Editing a nanobody against human myoferlin

The target is human myoferlin: IDPFTADAGHTEFTDEVYQNESRYPGGDWKPAEDTYTDANGDKAASPSELTCPPGWEWEDDAWSYDINRAVDEKGWEYGITIPPDHKPKSWVAAEKMYHTHRRRRLVRKRKKDLTQTASSTAR

The starting nanobody, numbered sequentially like the target, is: QVQLQESGGGLVQAGGSLRLSCAVSGIIVSDSILYWYRQAPGKQRELVAIILNDDRIEYADSAKGRFTISRDNTKNTVYLQMDNLKPEDTAVYYCNALDNGAFYWGQGTQVTVSS

The predicted pose of the binder on its target:
Amino acid sequence: IDPFTADAGHTEFTDEVYQNESRYPGGDWKPAEDTYTDANGDKAASPSELTCPPGWEWEDDAWSYDINRAVDEKGWEYGITIPPDHKPKSWVAAEKMYHTHRRRRLVRKRKKDLTQTASSTAR
Amino acid sequence: QVQLQESGGGLVQAGGSLRLSCAVSGIIVSDSILYWYRQAPGKQRELVAIILNDDRIEYADSAKGRFTISRDNTKNTVYLQMDNLKPEDTAVYYCNALDNGAFYWGQGTQVTVSS
Repeated sequence: IDPFTADAGHTEFTDEVYQNESRYPGGDWKPAEDTYTDANGDKAASPSELTCPPGWEWEDDAWSYDINRAVDEKGWEYGITIPPDHKPKSWVAAEKMYHTHRRRRLVRKRKKDLTQTASSTAR
Repeated sequence: QVQLQESGGGLVQAGGSLRLSCAVSGIIVSDSILYWYRQAPGKQRELVAIILNDDRIEYADSAKGRFTISRDNTKNTVYLQMDNLKPEDTAVYYCNALDNGAFYWGQGTQVTVSS
């Protein structure tokens, strides 16, 4: 295996954040109390608050919805919570009236600023 | 105080029927969202059926065409009619209610379907 191929994965990264909505069963979807979360359901920064880390630059011009998952055509997956659980334990692509939670994954690629990596030696 | 008490479970042969009842006190079933859930050994609890306070009804895929949720508002009671039972339906069945923002569980009733 080429050792330089092993380093290629460290120069690109896909950031993710989940947009969450909730409802009373049968009702209209509304932003959840924690509108943006990580994959575990823990509160995370909104896409507008996420800045590219030092040494990186955005490859994608904007955040986009990840539809390459078991989700509906708009990127949503659906779940329910049962007390004492505060988060759904599983998600499905087909909405039912009884689903009380939905989320969709937003992604944005960034790449390492090779100028800044070289700059740590040249600047 | 709110109480939900399930009954009607038991042992039944595959292809048979059972009717579960859930006697409710402390809340009014016509004002509540009512559910049946079940939990088989070693599995996560899963929804079976829901009836909203405006009588809209939905079933989980596993229950469609075989199970019927209903309520009798004069008896303050919720039912689950289970037809064409299969061994896979073996579980503890729970009645529960969502009323005025609070979620209430019954103790459960065992349903066992023999092949």

All structures and binding outcomes here are computed predictions, and none has been measured.

Mutant 1 changes the binder's E to D at position 58 and G to Y at position 101. Is the pair favourable or unfavourable for binding?

Result: Predicted to be unfavourable. In the parent sequence, E58 in CDR2 lies against target K96, M97 and Y98 and hydrogen-bonds to the M97 backbone, while G101 in CDR3 grazes target Y24. One edit shortens an acid and the other adds a bulky ring, but the mutant cannot be placed reliably, and neither can be singled out.

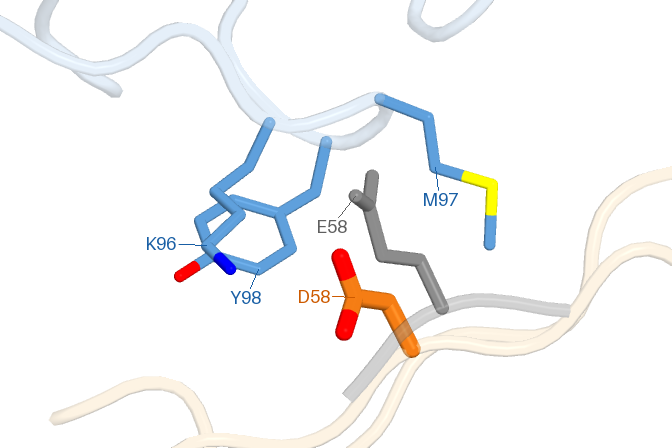
E to D at position 58 beside target K96, M97 and Y98, with the old side chain gray, the new one orange and target residues blue. Dashes in these pictures mark polar contacts in a single prediction; the description keeps to bonds found in a majority of the models.

Mutant 2 has L to P at position 98 and F to Y at position 103. Does this make a weaker binder?

Result: Yes, predicted weaker. These CDR3 residues originally rest on target Y24 and P83, respectively. No dependable binding mode emerges for the mutant. Proline may distort the loop, though it is not tested alone.

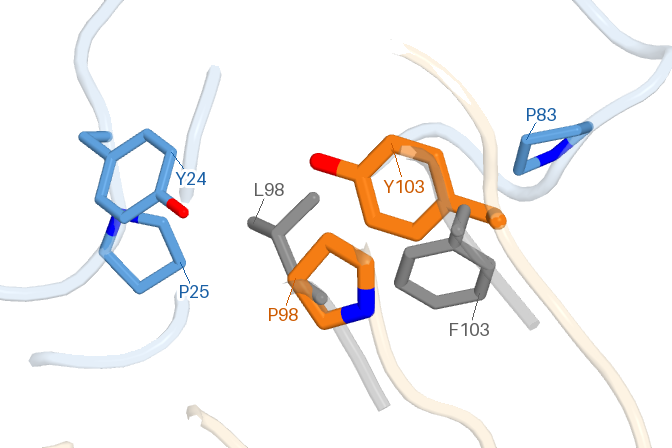
L to P at position 98 and F to Y at position 103, overlaid on the parent pose near target Y24, P25 and P83.

Mutant 3 has only E to D at position 58. I need a binder at least as good as the parent sequence; does it clear that bar?

Result: No, it is predicted to fall short, and its placement is uncertain. Aspartate keeps the charge but is one carbon shorter, which may make the M97 backbone harder to reach with these neighbours.

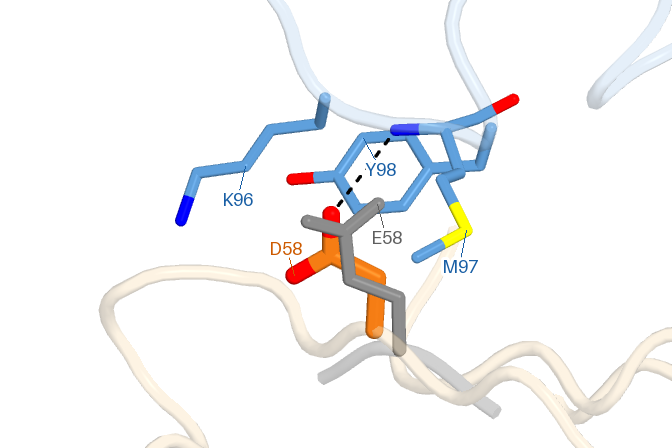
E to D at position 58 near target K96, M97 and Y98.

Mutant 4 has I to T at position 57. Is binding preserved?

Result: No, predicted binding is reduced, with no trustworthy pose. I57 in CDR2 only brushes target M97, so its contacts do little to explain why a smaller, more polar residue does worse.

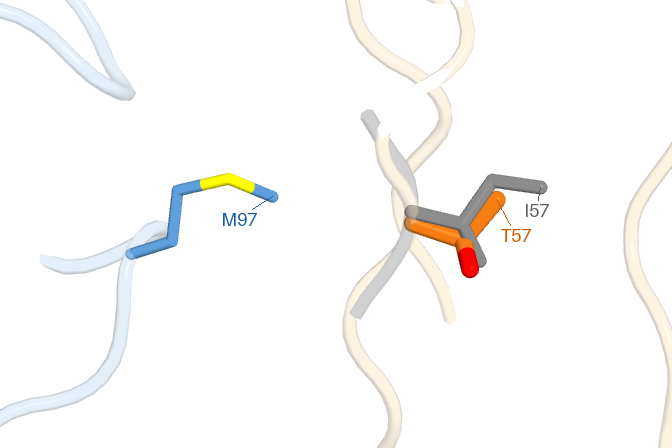
I to T at position 57, overlaid on the parent pose near target M97.

Mutant 5 combines Y to Q at position 35, I to V at position 50, E to D at position 58 and F to Y at position 103. Is the set favourable or unfavourable?

Result: Favourable in the prediction, and it becomes the parent sequence. Q35 in CDR1 skims target P25 as tyrosine did. V50 in CDR2 trades isoleucine's packing on target P25 and Y98 for light contact with those and M97. D58 no longer rests on target K96 but keeps the M97 backbone hydrogen bond and the packing on M97 and Y98. Y103 stays on target P83. Smaller neighbours may let the shorter acid approach, but no single edit can take the credit.

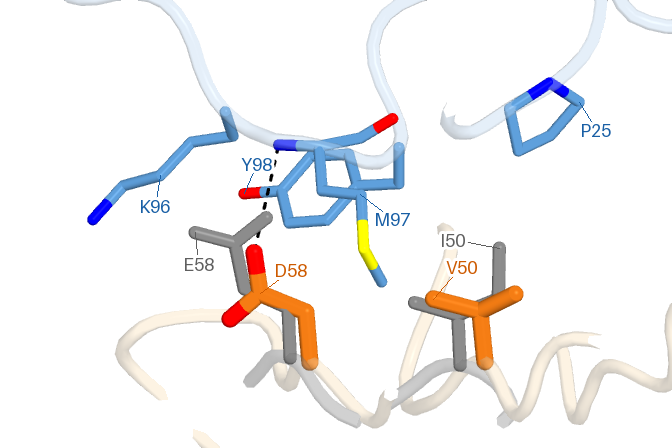
E to D at position 58 and I to V at position 50 among target P25, K96, M97 and Y98.

Mutant 6 has I to T at position 28. Does this weaken binding?

Result: No, predicted binding is about the same. Neither residue at this CDR1 position makes lasting contact with the target, which probably explains the tolerance. The edit is not kept.

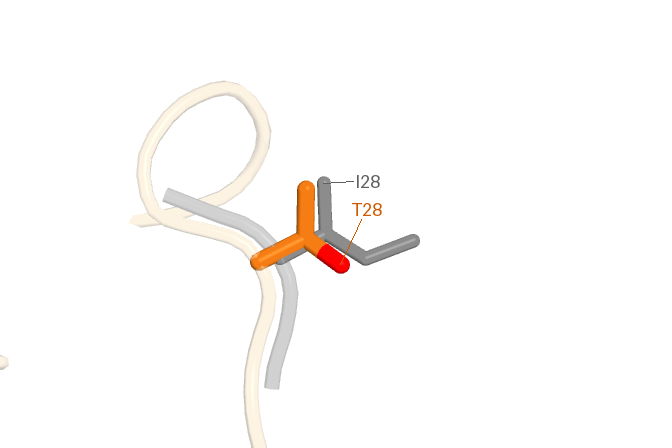
I to T at position 28, with no target residue close enough to draw.

Mutant 7 has I to M at position 33, L to I at position 98, G to V at position 101 and Y to F at position 103. Does it at least match the parent sequence?

Result: No, it is predicted to fall far short. The original residues meet target P25 (from position 33 in CDR1), Y24 (from 98 and, lightly, 101) and P83 (from 103). The replacements are all hydrophobic, so shape may be the problem, but without a reliable pose the cause stays open.

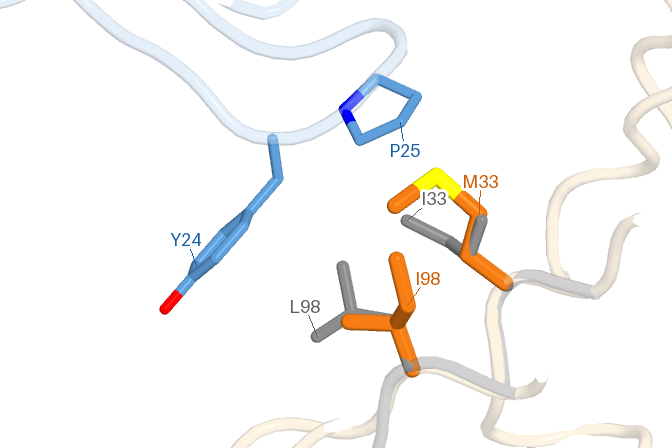
I to M at position 33 and L to I at position 98, overlaid on the parent pose near target Y24 and P25.

Mutant 8 has L to K at position 52, L to G at position 98, G to K at position 101 and Y to E at position 103. Is binding preserved?

Result: No, predicted binding drops sharply and no clear pose is found. L52 in CDR2 normally covers target P25 and M97. Bringing charges to this largely nonpolar surface while removing the side chain that meets target Y24 plausibly costs much of the packing.

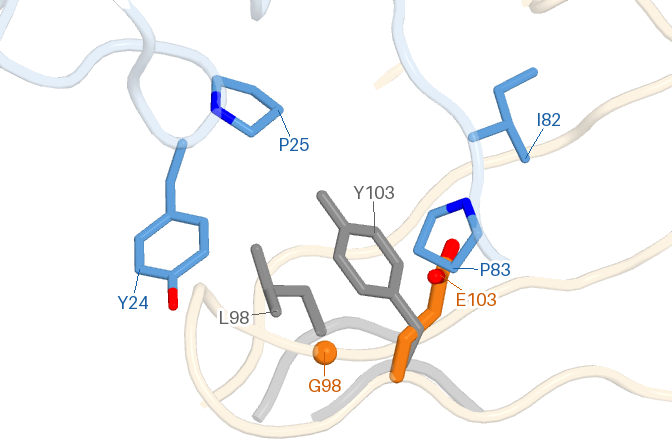
Y to E at position 103 and L to G at position 98, overlaid on the parent pose near target Y24, P25, I82 and P83.

Mutant 9 has D to Y at position 58. State whether this is favourable or unfavourable.

Result: Predicted to be strongly unfavourable, with no settled placement. The large ring probably cannot reproduce the acid's hydrogen bond to the target M97 backbone and may crowd the site.

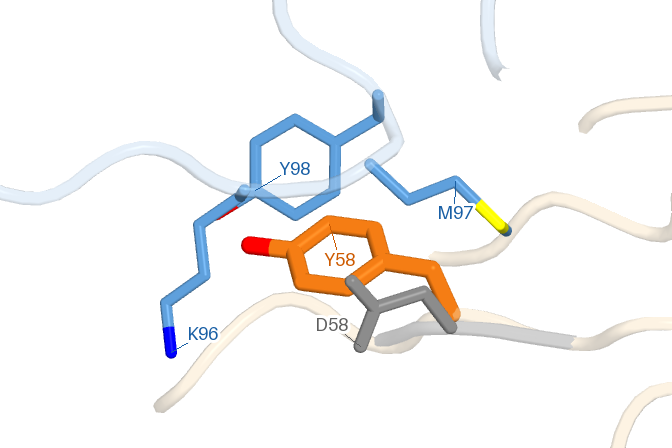
D to Y at position 58, overlaid on the parent pose near target K96, M97 and Y98.

Mutant 10 has L to F at position 52, R to Y at position 56, I to L at position 57 and D to Y at position 58. Is it a weaker binder?

Result: Yes, much weaker in the prediction, and its pose is unreliable. All the original residues lie in CDR2 and touch target M97, I57 only faintly. Tyrosine at 58 causes a large drop alone, so little can be learned about the other edits.

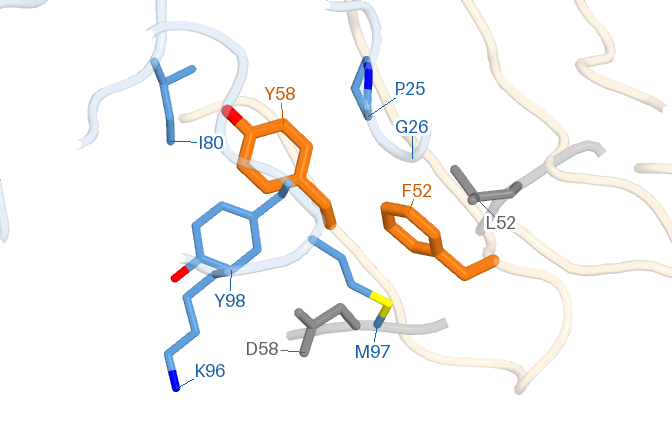
L to F at position 52 and D to Y at position 58 near target P25, G26, M97 and Y98.

Mutant 11 has I to W at position 57, Y to W at position 59, L to Y at position 98 and Y to W at position 103. Is it at least as good as the parent sequence?

Result: Yes, it is predicted to roughly match, though it is not adopted. In CDR2, positions 57 and 59 still just reach target M97 and Y98, respectively. Binder Y98 stays on target Y24, which binder I33 now meets too, and W103 adds target P25 to P83. However, D58 loses its hydrogen bond and packing with target M97, and binder D61 loses its salt bridge to target K96. Gains and losses may cancel.

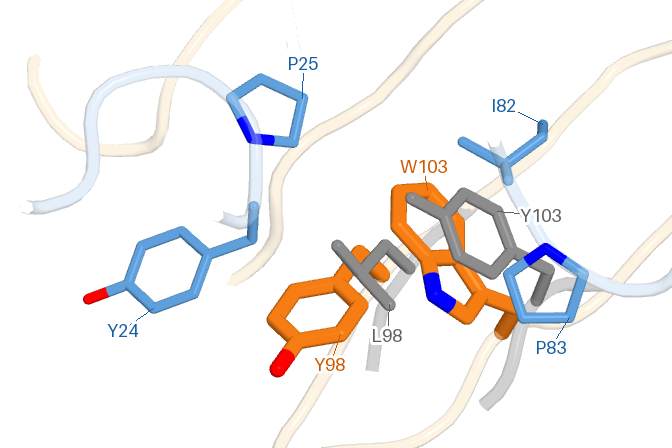
Y to W at position 103 and L to Y at position 98 near target Y24, P25, I82 and P83.

Mutant 12 has I to P at position 33. Does binding survive the edit?

Result: Predicted binding is greatly reduced. I33 sits against target P25, whereas proline holds no stable contact. The loss of hydrophobic packing, perhaps with a change in CDR1 shape, is the likely cause.

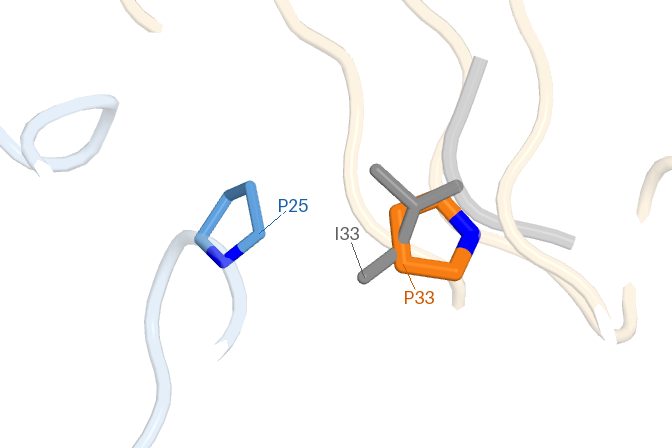
I to P at position 33 near target P25.

Mutant 13 has I to K at position 57. Is this favourable or unfavourable?

Result: Neither; the prediction looks neutral. Lysine grazes target M97 as isoleucine does, and its charge can presumably stay in water. The parent sequence is unchanged.

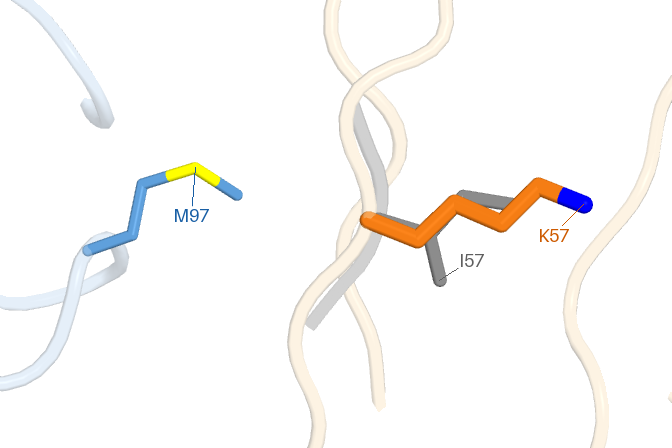
I to K at position 57 near target M97.

Mutant 14 has D to L at position 58. Does this make a weaker binder?

Result: Yes, predicted far weaker, without a credible pose. Leucine is branched like aspartate, but its side chain cannot hydrogen-bond to the target M97 backbone. Together with the tyrosine result, this suggests that nonpolar contact cannot replace the acid.

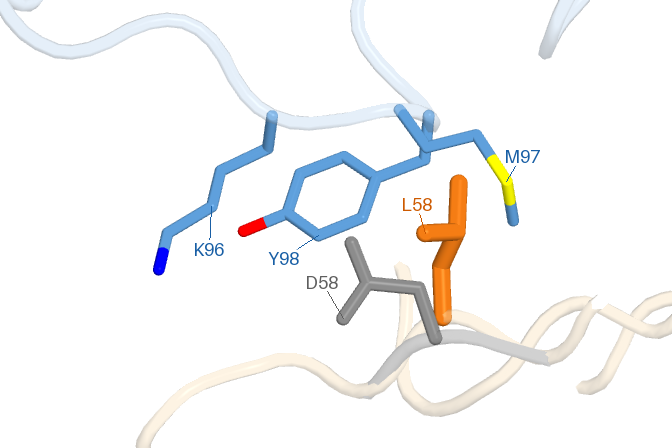
D to L at position 58, overlaid on the parent pose near target K96, M97 and Y98.

Mutant 15 has I to T at position 57 and A to I at position 102. I need it to equal the parent sequence or better; does it?

Result: Yes, it is predicted to surpass it, and both edits are carried forward. T57 still only brushes target M97, and position 102 in CDR3 has no persistent contact before or after, so the contacts do not explain the gain. Threonine alone hurt the starting sequence, so either its partner edit or the new background seems to matter.

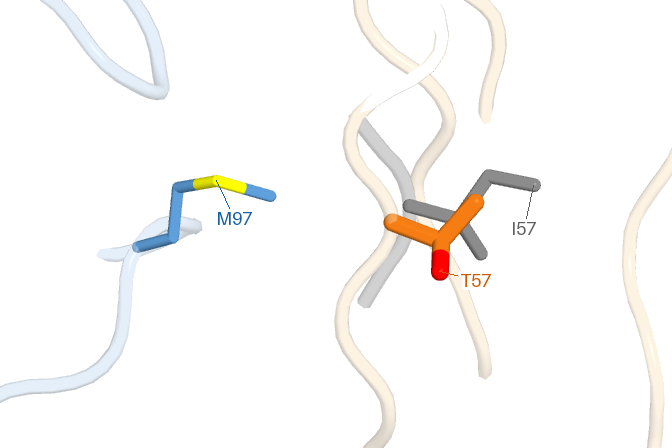
I to T at position 57 beside target M97.

Mutant 16 has R to K at position 56. Is binding preserved?

Result: Yes, essentially preserved in the prediction. Lysine keeps the charge but only skims target M97, where arginine rests against it, suggesting that this packing contributes little. R56 stays.

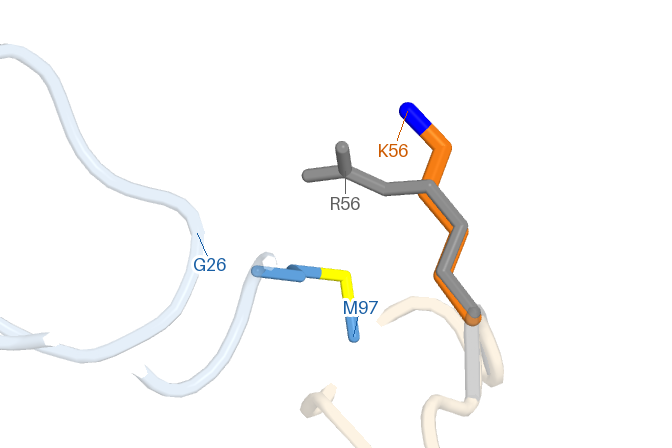
R to K at position 56 near target G26 and M97.

Mutant 17 has Y to F at position 103. Is this favourable or unfavourable?

Result: Predicted to be unfavourable. In this parent sequence, Y103 lies against target I82 and P83, while phenylalanine keeps only P83. The hydroxyl may extend the ring's reach or help position it.

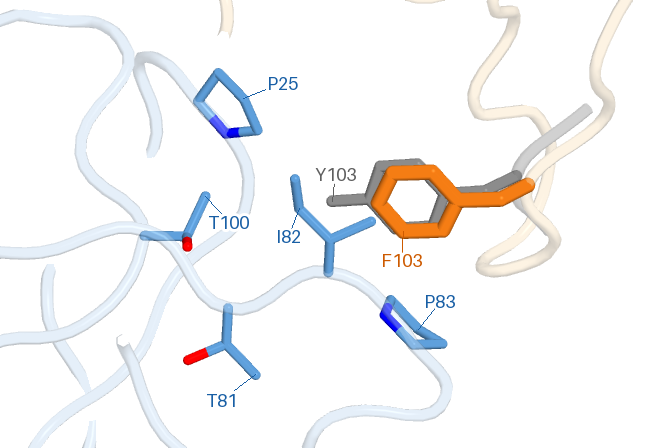
Y to F at position 103 near target I82 and P83.

Mutant 18 has L to I at position 98. Does this weaken binding?

Result: No, it is predicted to strengthen it, and the edit is kept. Isoleucine holds leucine's contact with target Y24 and adds P25. Binder L52 also gains target G26, and the backbone of binder Y59 hydrogen-bonds to target K96. Branching nearer the backbone may seat the binder more snugly. The edit also appears in mutant 7, whose drop may therefore reflect its companions or background.

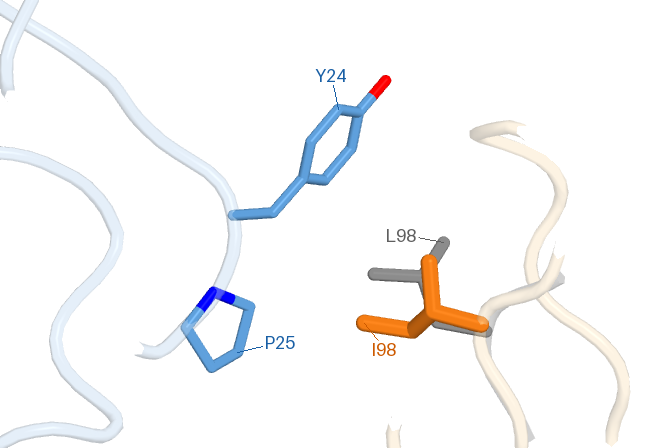
L to I at position 98 beside target Y24 and P25.

Mutant 18 is the best design overall, predicted to bind far better than the start, although its modelled interface is only moderately certain.

Its sequence is: QVQLQESGGGLVQAGGSLRLSCAVSGIIVSDSILQWYRQAPGKQRELVAVILNDDRTDYADSAKGRFTISRDNTKNTVYLQMDNLKPEDTAVYYCNAIDNGIYYWGQGTQVTVSS

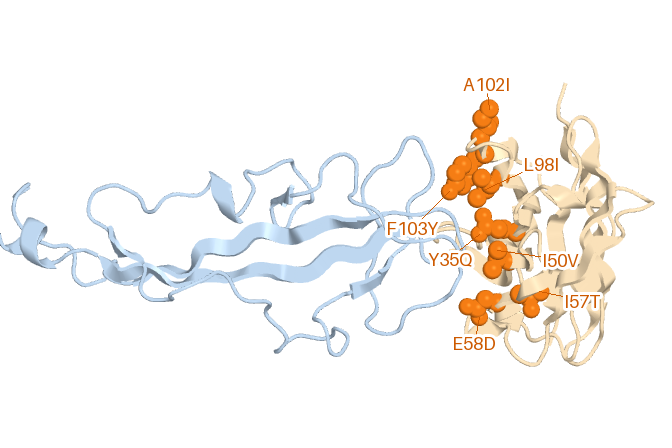
The final complex, with the target pale blue, the binder pale orange and side chains that differ from the start as orange spheres.

The predictions favor hydrophobic cover for target Y24, P25 and G26, supplied by binder I33, L52 and I98. At target M97 and Y98 they favor an acid at binder position 58 that hydrogen-bonds to the M97 backbone, with aspartate preferred only alongside V50, Q35 and Y103. At target P83 they favor tyrosine over phenylalanine at position 103. Binder Y37 and W105 on target I82, L47 on target I80 and Y98, and the D61 salt bridge to target K96 support the modelled interface but are never edited.

Binder positions 28, 56 and 57 tolerate some change, though 57 depends on context. The predictions argue against proline at 33, leucine or tyrosine at 58 and, less certainly, stripping side chains or adding several charges over the target's nonpolar loops.